# Fitting a minibinder to a Xanthomonas tail assembly chaperone

This site on a Xanthomonas tail assembly chaperone poses a problem of mixed chemistry. Greasy side chains sit among polar and charged ones, so a binder has to cover the former without stranding the latter away from water. Every structure and binding effect described here was computed, and none was measured.

Target sequence: MSIKRGQAPKKIAAPLKFAGVAEKFQLDVVFINRKPSEVDALIAEGKSVSEVILFLLDSWDTDYPLSVEGINELEDDHMGVCQGIIQGYYRARRVDLEKN

Starting binder, a helical design of 93 residues: EEEEEEEEEEEEEEEADEIMAKLLILIFELQRHIRNNKLSEEEIEEIIRAFEEIADEAEEFFRENPRFRRYERIVRKKIKRARKLLREFRRRQ

Structure prediction before any mutation:
Amino acid sequence: MSIKRGQAPKKIAAPLKFAGVAEKFQLDVVFINRKPSEVDALIAEGKSVSEVILFLLDSWDTDYPLSVEGINELEDDHMGVCQGIIQGYYRARRVDLEKN
Amino acid sequence: EEEEEEEEEEEEEEEADEIMAKLLILIFELQRHIRNNKLSEEEIEEIIRAFEEIADEAEEFFRENPRFRRYERIVRKKIKRARKLLREFRRRQ
Repeated sequence: MSIKRGQAPKKIAAPLKFAGVAEKFQLDVVFINRKPSEVDALIAEGKSVSEVILFLLDSWDTDYPLSVEGINELEDDHMGVCQGIIQGYYRARRVDLEKN
Repeated sequence: EEEEEEEEEEEEEEEADEIMAKLLILIFELQRHIRNNKLSEEEIEEIIRAFEEIADEAEEFFRENPRFRRYERIVRKKIKRARKLLREFRRRQ
């Protein structure tokens, strides 16, 4: 099957697994598949990390509000979650040459 | 042997994703500090040091992973802006 314009997924469901010394948990998210130029624009506008994460998320399965405040609260409670969400976004978007 | 090679490739991809996340987080965090006009001289110097560290790490990483090249320009621009703020701070003293 050949690839054609317009076939990129618009949203990507991803399970994000986190582990630390004292806890393990999973955050199921749906990412919005944003173009790299759109993320670059947020850098140019001086947005915060939480604003970028909100831009990348369609939904998530936690009762923290999906908002800058909720993302900040989640990070305050679970240090490193923002990095993990961003890492998970790039993992979710990446295509790799398939091995035989 | 094939299982070991596949595991090494997965680790390299995960490392690249982690570096990308760290790079973006640092860019966003440090640029917010640069926009704060109430920074002390010491804070401006710390910001310059942090971006210089990113630039050093990114240069080596760009050599191996060219998909990150566009962020080198952003980091260099932020260093220039921070140095301009430091000169302005010192001139006002």

Each variant was built on the best design so far and compared with it. Edited residues always belong to the binder, and the partners they touch belong to the target.

## Variant 1

The edits were Glu6→Asp, Asp17→Trp, Ile25→His and Arg70→Leu. Glu6 had grazed Lys99, Asp17 and Arg70 had formed salt bridges with Arg94 and Asp40 respectively, and Ile25 had touched Val49, Gln83 and Ile86. Predicted affinity fell sharply, and no reliable pose emerged. Losing charge pairs while putting a polar ring against greasy residues may explain it.

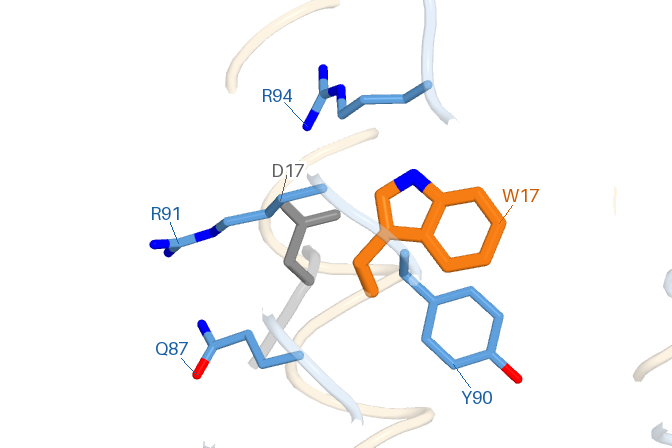
Asp17→Trp near Tyr90, Arg91 and Arg94, with the old side chain gray, the new one orange and target residues blue. These views use one predicted model apiece and draw its polar contacts as dashes; the text goes by what most predictions agree on, which may be fewer bonds.

## Variant 2

Glu5→Tyr changed a loop residue that brushed Lys99, and Lys22→Phe changed one resting against Gln83. The pair was predicted to destabilize the complex. The binder's placement became uncertain, leaving the cause unclear.

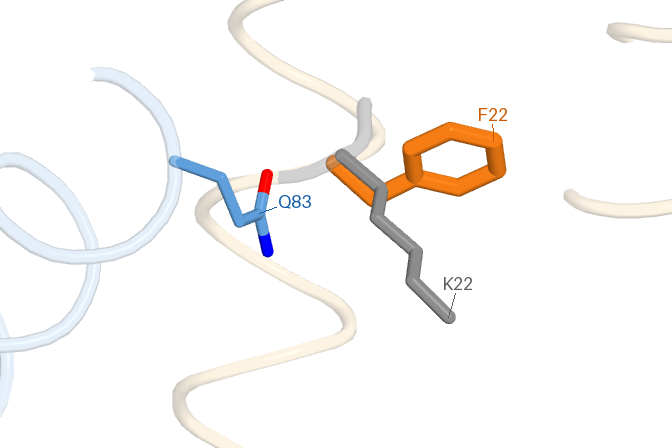
Lys22→Phe beside the target's Gln83.

## Variant 3

Glu13→Asp, Ala21→Tyr, Lys22→Thr and Phe28→Ile all lay on the first helix. Glu13 had paired with Arg94, Ala21 had faced Ile86 and Gln87, Lys22 had met Gln83, and Phe28 had covered Leu42, Ile43 and Val52. Predicted affinity dropped steeply, with no dependable pose. Tyrosine may have crowded alanine's space, or isoleucine covered too little.

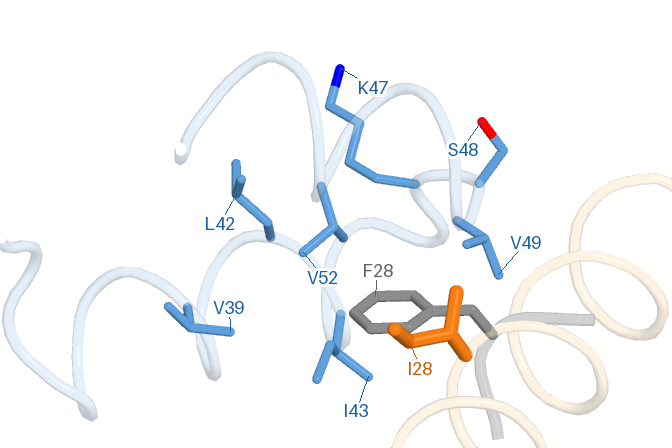
Phe28→Ile among the target's Leu42, Ile43, Val49 and Val52.

## Variant 4

Glu9→Met replaced a salt-bridge partner of Lys99, and Arg35→Tyr replaced a hydrogen-bond donor to the Gly46 backbone. Predicted affinity fell. The pose was unresolved, but losing polar links at both ends of the helix is a plausible cause.

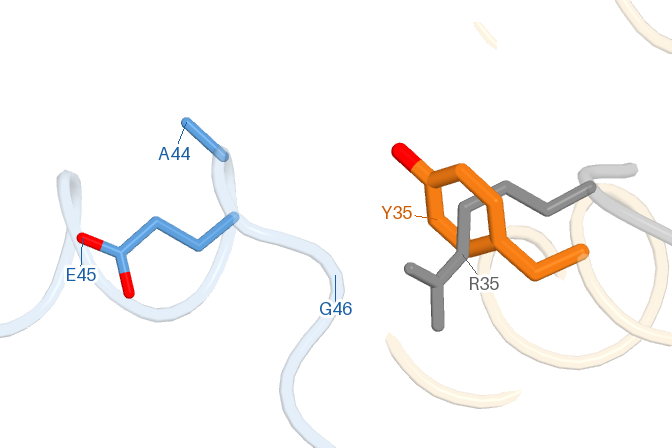
Arg35→Tyr near the target's Ala44, Glu45 and Gly46.

## Variant 5

This variant combined Glu9→Arg, Glu18→Arg, Phe28→Gln and Tyr71→Phe. Glu9 had paired with Lys99 and Glu18 had touched Gln87, while Phe28 and Tyr71 both leaned on Ile43. The set was predicted to destabilize the complex greatly and gave no trustworthy pose. Arg9 could repel Lys99, and glutamine is a poor cover for greasy surface.

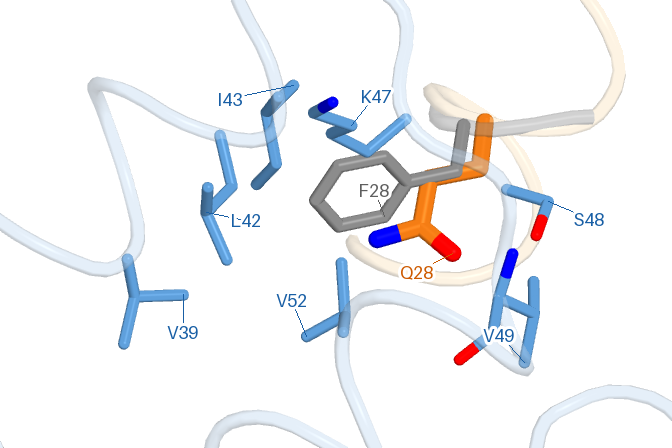
Phe28→Gln near the target's Leu42, Ile43, Val49 and Val52.

## Variant 6

Glu13→Phe and Asp17→Val replaced the acids paired with Arg94, while Glu18→Lys and Arg32→Lys altered neighbors of Gln87 and Ser48. Predicted affinity fell a long way, and no binding arrangement was credible. Stripping acids from a stretch facing target arginines may have hurt collectively.

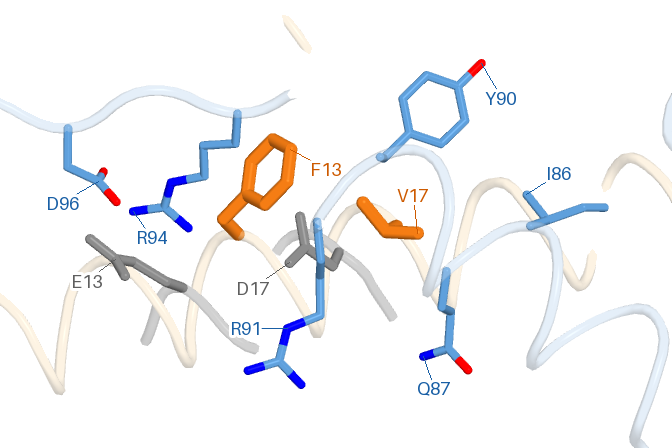
Asp17→Val and Glu13→Phe near the target's Tyr90, Arg91 and Arg94.

## Variant 7

Gln31→Glu and Tyr71→Phe each changed a residue lying against Ile43. Small as these edits were, the predicted destabilization was large, and the pose was uncertain. A new charge beside Ile43 or the missing tyrosine hydroxyl could be responsible.

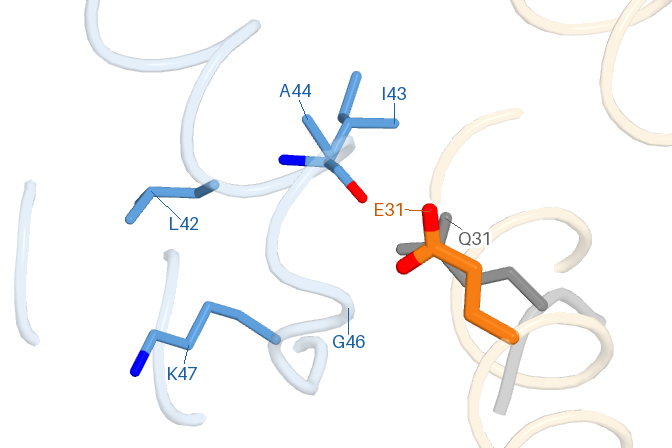
Gln31→Glu, overlaid on the earlier design's pose, near the target's Ile43 and Gly46.

## Variant 8

Glu13→Phe and Asp17→Ile came with Ile25→Met and Gln31→His. The acids had bridged to Arg94, Ile25 had met Val49, Gln83 and Ile86, and Gln31 had touched Ile43. Predicted affinity declined, without a convincing pose. As in variant 6, neither position 13 nor 17 offered Arg94 a polar partner, which may have mattered.

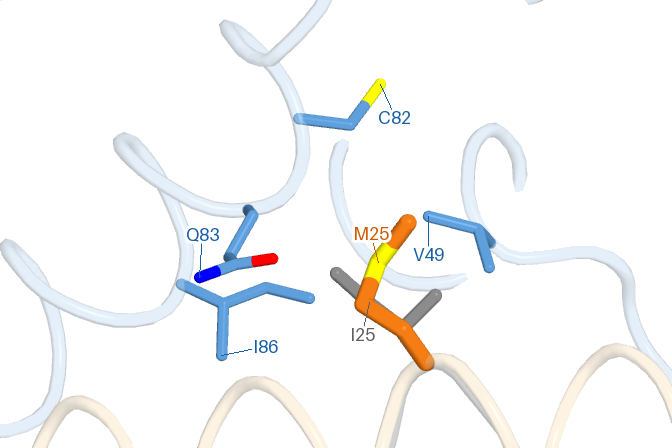
Ile25→Met among the target's Val49, Cys82, Gln83 and Ile86.

## Variant 9

Asp17→Tyr replaced the acid that lay against Tyr90 and Arg91 and paired with Arg94. Arg81→Leu changed a third-helix residue with no lasting target contact. Predicted affinity rose, making this the best design so far.

Tyr17 spread across Gln87, Tyr90, Arg91 and Arg94 and hydrogen-bonded to Arg94, as did the binder's Tyr71. Leu81 made no steady contact. Tyrosine probably suits this spot because its ring covers surface while its hydroxyl still serves the arginine, although neither edit was tried alone.

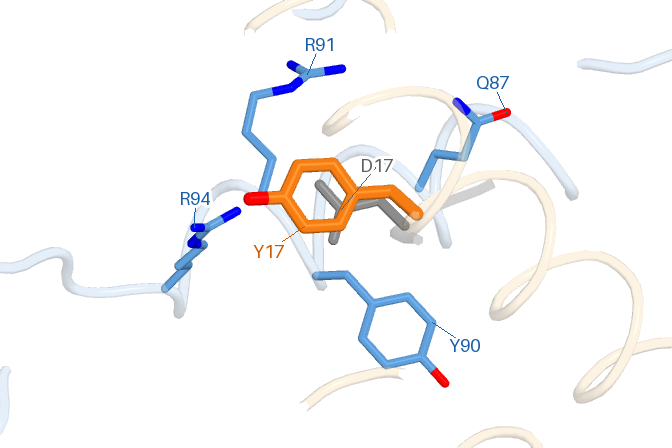
Asp17→Tyr beside the target's Gln87, Tyr90, Arg91 and Arg94.

## Variant 10

The edits were Glu13→Arg, Glu18→Asp, Arg32→Glu and Asn36→Phe. Glu13 had paired with Arg94, Glu18 had touched Gln87, Arg32 had touched Ser48, and Asn36 had no regular partner. A steep fall in predicted affinity followed, with no reliable pose. Repulsion between Arg13 and the target's Arg94 is one candidate cause.

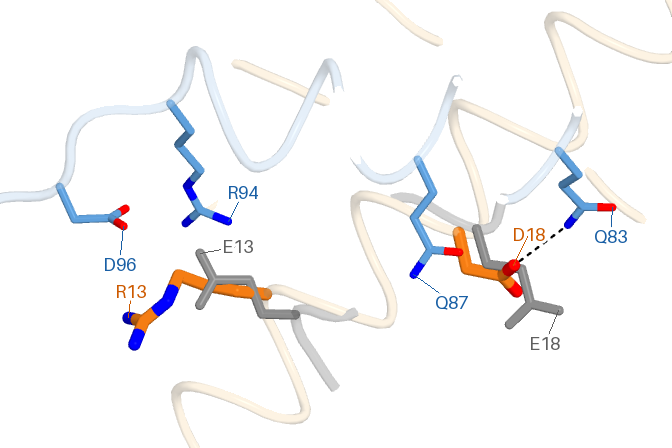
Glu13→Arg and Glu18→Asp near the target's Gln87, Arg94 and Asp96.

## Variant 11

Tyr17→Gln replaced the ring spanning Gln87, Tyr90, Arg91 and Arg94, and Lys78→Ser replaced a salt-bridge partner of Asp40. Together they were predicted to destabilize the complex severely, and the binder could not be placed with confidence. Glutamine lacks the ring's breadth and serine lacks lysine's charge and reach, so either could have contributed.

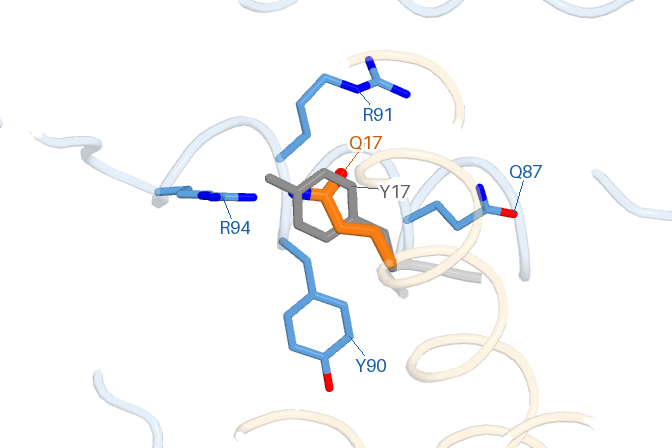
Tyr17→Gln, overlaid on the earlier design's pose, near the target's Tyr90, Arg91 and Arg94.

## Variant 12

This variant joined Glu6→Pro, Glu18→Ser, Ile25→Met and Phe89→Leu. Glu18 had rested on Gln87 and Ile25 on Val49, Gln83 and Ile86, while the others had no steady partners. The combination was predicted to stabilize the complex and became the best design so far.

Met25 lay against Val49, Cys82 and Gln83, and the binder's Phe28 gained Ser48 and Val49. Ser18 only skimmed Gln87, and Pro6 and Leu89 stayed off the interface. Flexible methionine may have let the helix settle better, but it also appeared in variant 8 and cannot take sole credit.

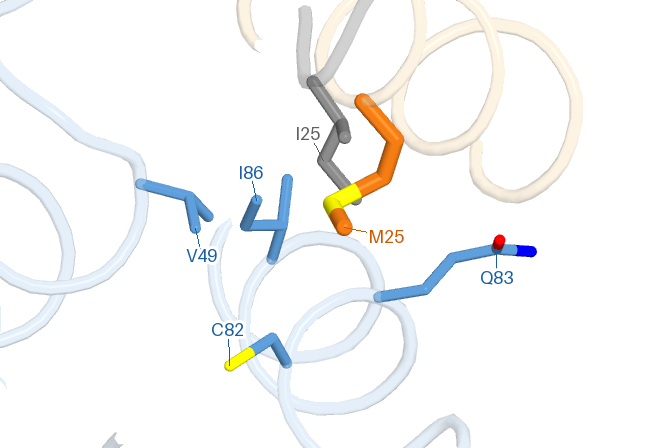
Ile25→Met beside the target's Val49, Cys82, Gln83 and Ile86.

## Variant 13

Leu24→Phe enlarged a residue touching Ile43 and Tyr90, and Leu81→Tyr enlarged one that grazed Ile43. Predicted affinity went down. Phe24 reached Val39, Ile43, Val52 and Ile86 but left Tyr90, while Tyr81 brushed Ile43 and Ala44. These contacts do not readily explain the decline.

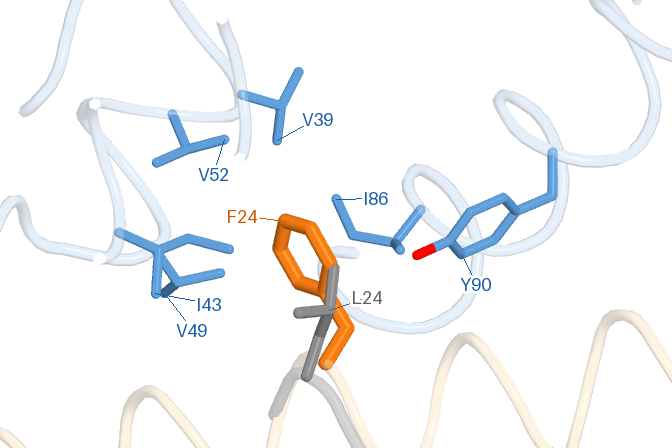
Leu24→Phe among the target's Val39, Ile43, Val52, Ile86 and Tyr90.

## Variant 14

The edits were Glu13→Met, Tyr17→Ile, Ile27→Met and Phe28→Asn. Glu13 had bridged to Arg94, Tyr17 had spanned Gln87, Tyr90, Arg91 and Arg94, Ile27 had grazed Ile43, and Phe28 had covered Ile43, Ser48, Val49 and Val52. Predicted affinity fell heavily.

Met13 touched Arg94 and Met27 touched Ile43, but Ile17 missed Arg94. Asn28 hydrogen-bonded to the backbone of Lys47 and Val49 while giving up Ile43 and Val52. Those bonds probably could not repay the loss of aromatic coverage.

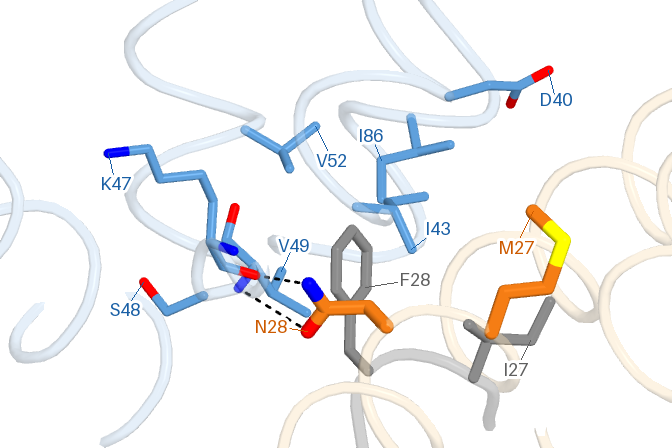
Phe28→Asn and Ile27→Met near the target's Ile43, Lys47, Val49 and Val52.

## Variant 15

Glu13→Phe replaced an acid that paired with Arg94 but also sat near the like-charged Asp96. Met20→Ile changed a neighbor of Tyr90. Predicted affinity increased, and this became the best design so far.

Phe13 lay against Arg94, the binder's Glu10 took over the salt bridge, and Ile20 kept the Tyr90 contact. The ring may have covered the arginine while relieving repulsion from Asp96. Unlike in variants 6 and 8, Tyr17 was there to hydrogen-bond to Arg94, though Ile20 may also have helped.

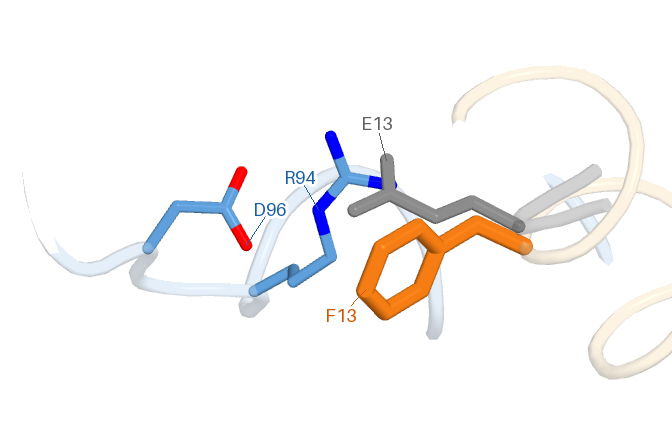
Glu13→Phe beside the target's Arg94 and Asp96.

## Variant 16

Gln31→Asn shortened a side chain hydrogen-bonded to the Ile43 backbone, and Glu53→Asp changed one away from the interface. Predicted affinity was essentially unchanged, so neither edit was kept. Asn31 preserved the bond and touched Gly46, suggesting that either amide can serve here.

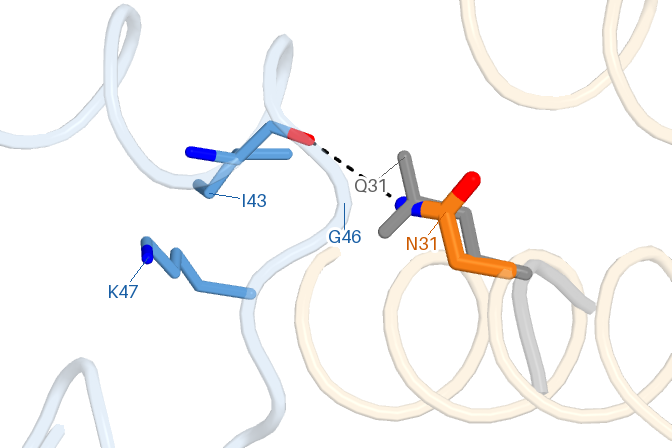
Gln31→Asn near the target's Ile43, Gly46 and Lys47.

## Variant 17

This variant carried Phe13→Ala, Tyr17→Phe, Met25→Ile and Phe28→Tyr. Phe13 and Tyr17 had engaged Arg94, Met25 had touched Val49, Cys82 and Gln83, and Phe28 had covered the patch around Ile43. A large destabilization was predicted, with no dependable pose. Arg94 stood to lose both a covering ring and a hydrogen bond, which may be part of the reason.

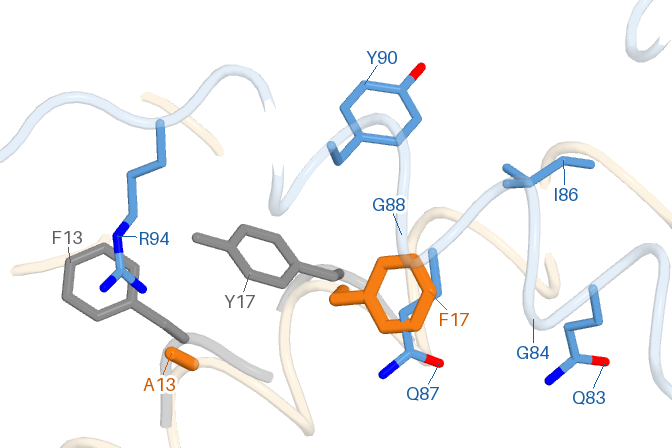
Tyr17→Phe and Phe13→Ala, overlaid on the earlier design's pose, near the target's Gln87, Tyr90 and Arg94.

## Variant 18

The edits were Tyr17→Trp, Lys22→Met, Met25→His and Tyr71→Met. Tyr17 had hydrogen-bonded to Arg94, Met25 had met Val49, Cys82 and Gln83, and Lys22 and Tyr71 had skimmed Gln83 and Arg94 respectively. Predicted affinity plunged, and the pose was again uncertain. Trp17 and His25 also appeared together in variant 1, suggesting that at least one fits poorly.

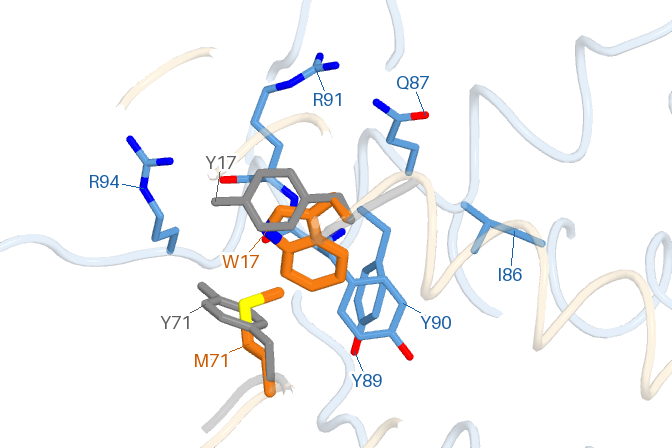
Tyr17→Trp and Tyr71→Met, overlaid on the earlier design's pose, near the target's Tyr90, Arg91 and Arg94.

## What this target wants from a binder

Variant 15 was the best overall, with a confidently modelled interface and predicted affinity far above the start. It carried Glu6→Pro, Glu13→Phe, Asp17→Tyr, Glu18→Ser, Met20→Ile, Ile25→Met, Arg81→Leu and Phe89→Leu.

Final sequence: EEEEEPEEEEEEFEEAYSIIAKLLMLIFELQRHIRNNKLSEEEIEEIIRAFEEIADEAEEFFRENPRFRRYERIVRKKIKLARKLLRELRRRQ

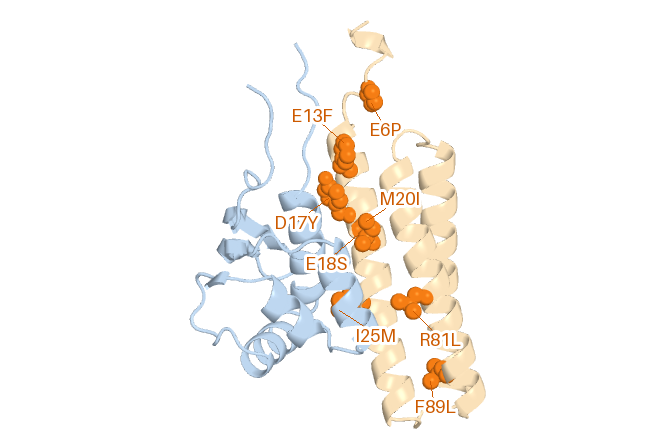
The final complex, with the target pale blue, the binder pale orange and side chains that differ from the start shown as orange spheres.

The predictions favor a first helix that meets the target's Tyr90, Arg91 and Arg94 with both rings and polar groups. Binder Tyr17 supplied breadth and a hydrogen bond, flanked by Phe13 and Ile20, while Glu10 and Glu14 paired with the arginines.

Further along, they favor nonpolar binder residues: small Ala21 against Ile86 and Gln87, flexible Met25 against Val49 and Cys82, and Phe28 over Ile43, Val49 and Val52. At the edge, a binder amide at 31 and Arg35 bonded to the target's backbone, and Lys78 paired with Asp40.

Because edits came in groups, the warnings are tentative. The predictions argue against replacing the binder's Tyr17 or Phe28, adding bulk at 21 or 24, placing histidine at 25 or an acid at 31, and pointing positive charge at the target's Arg94.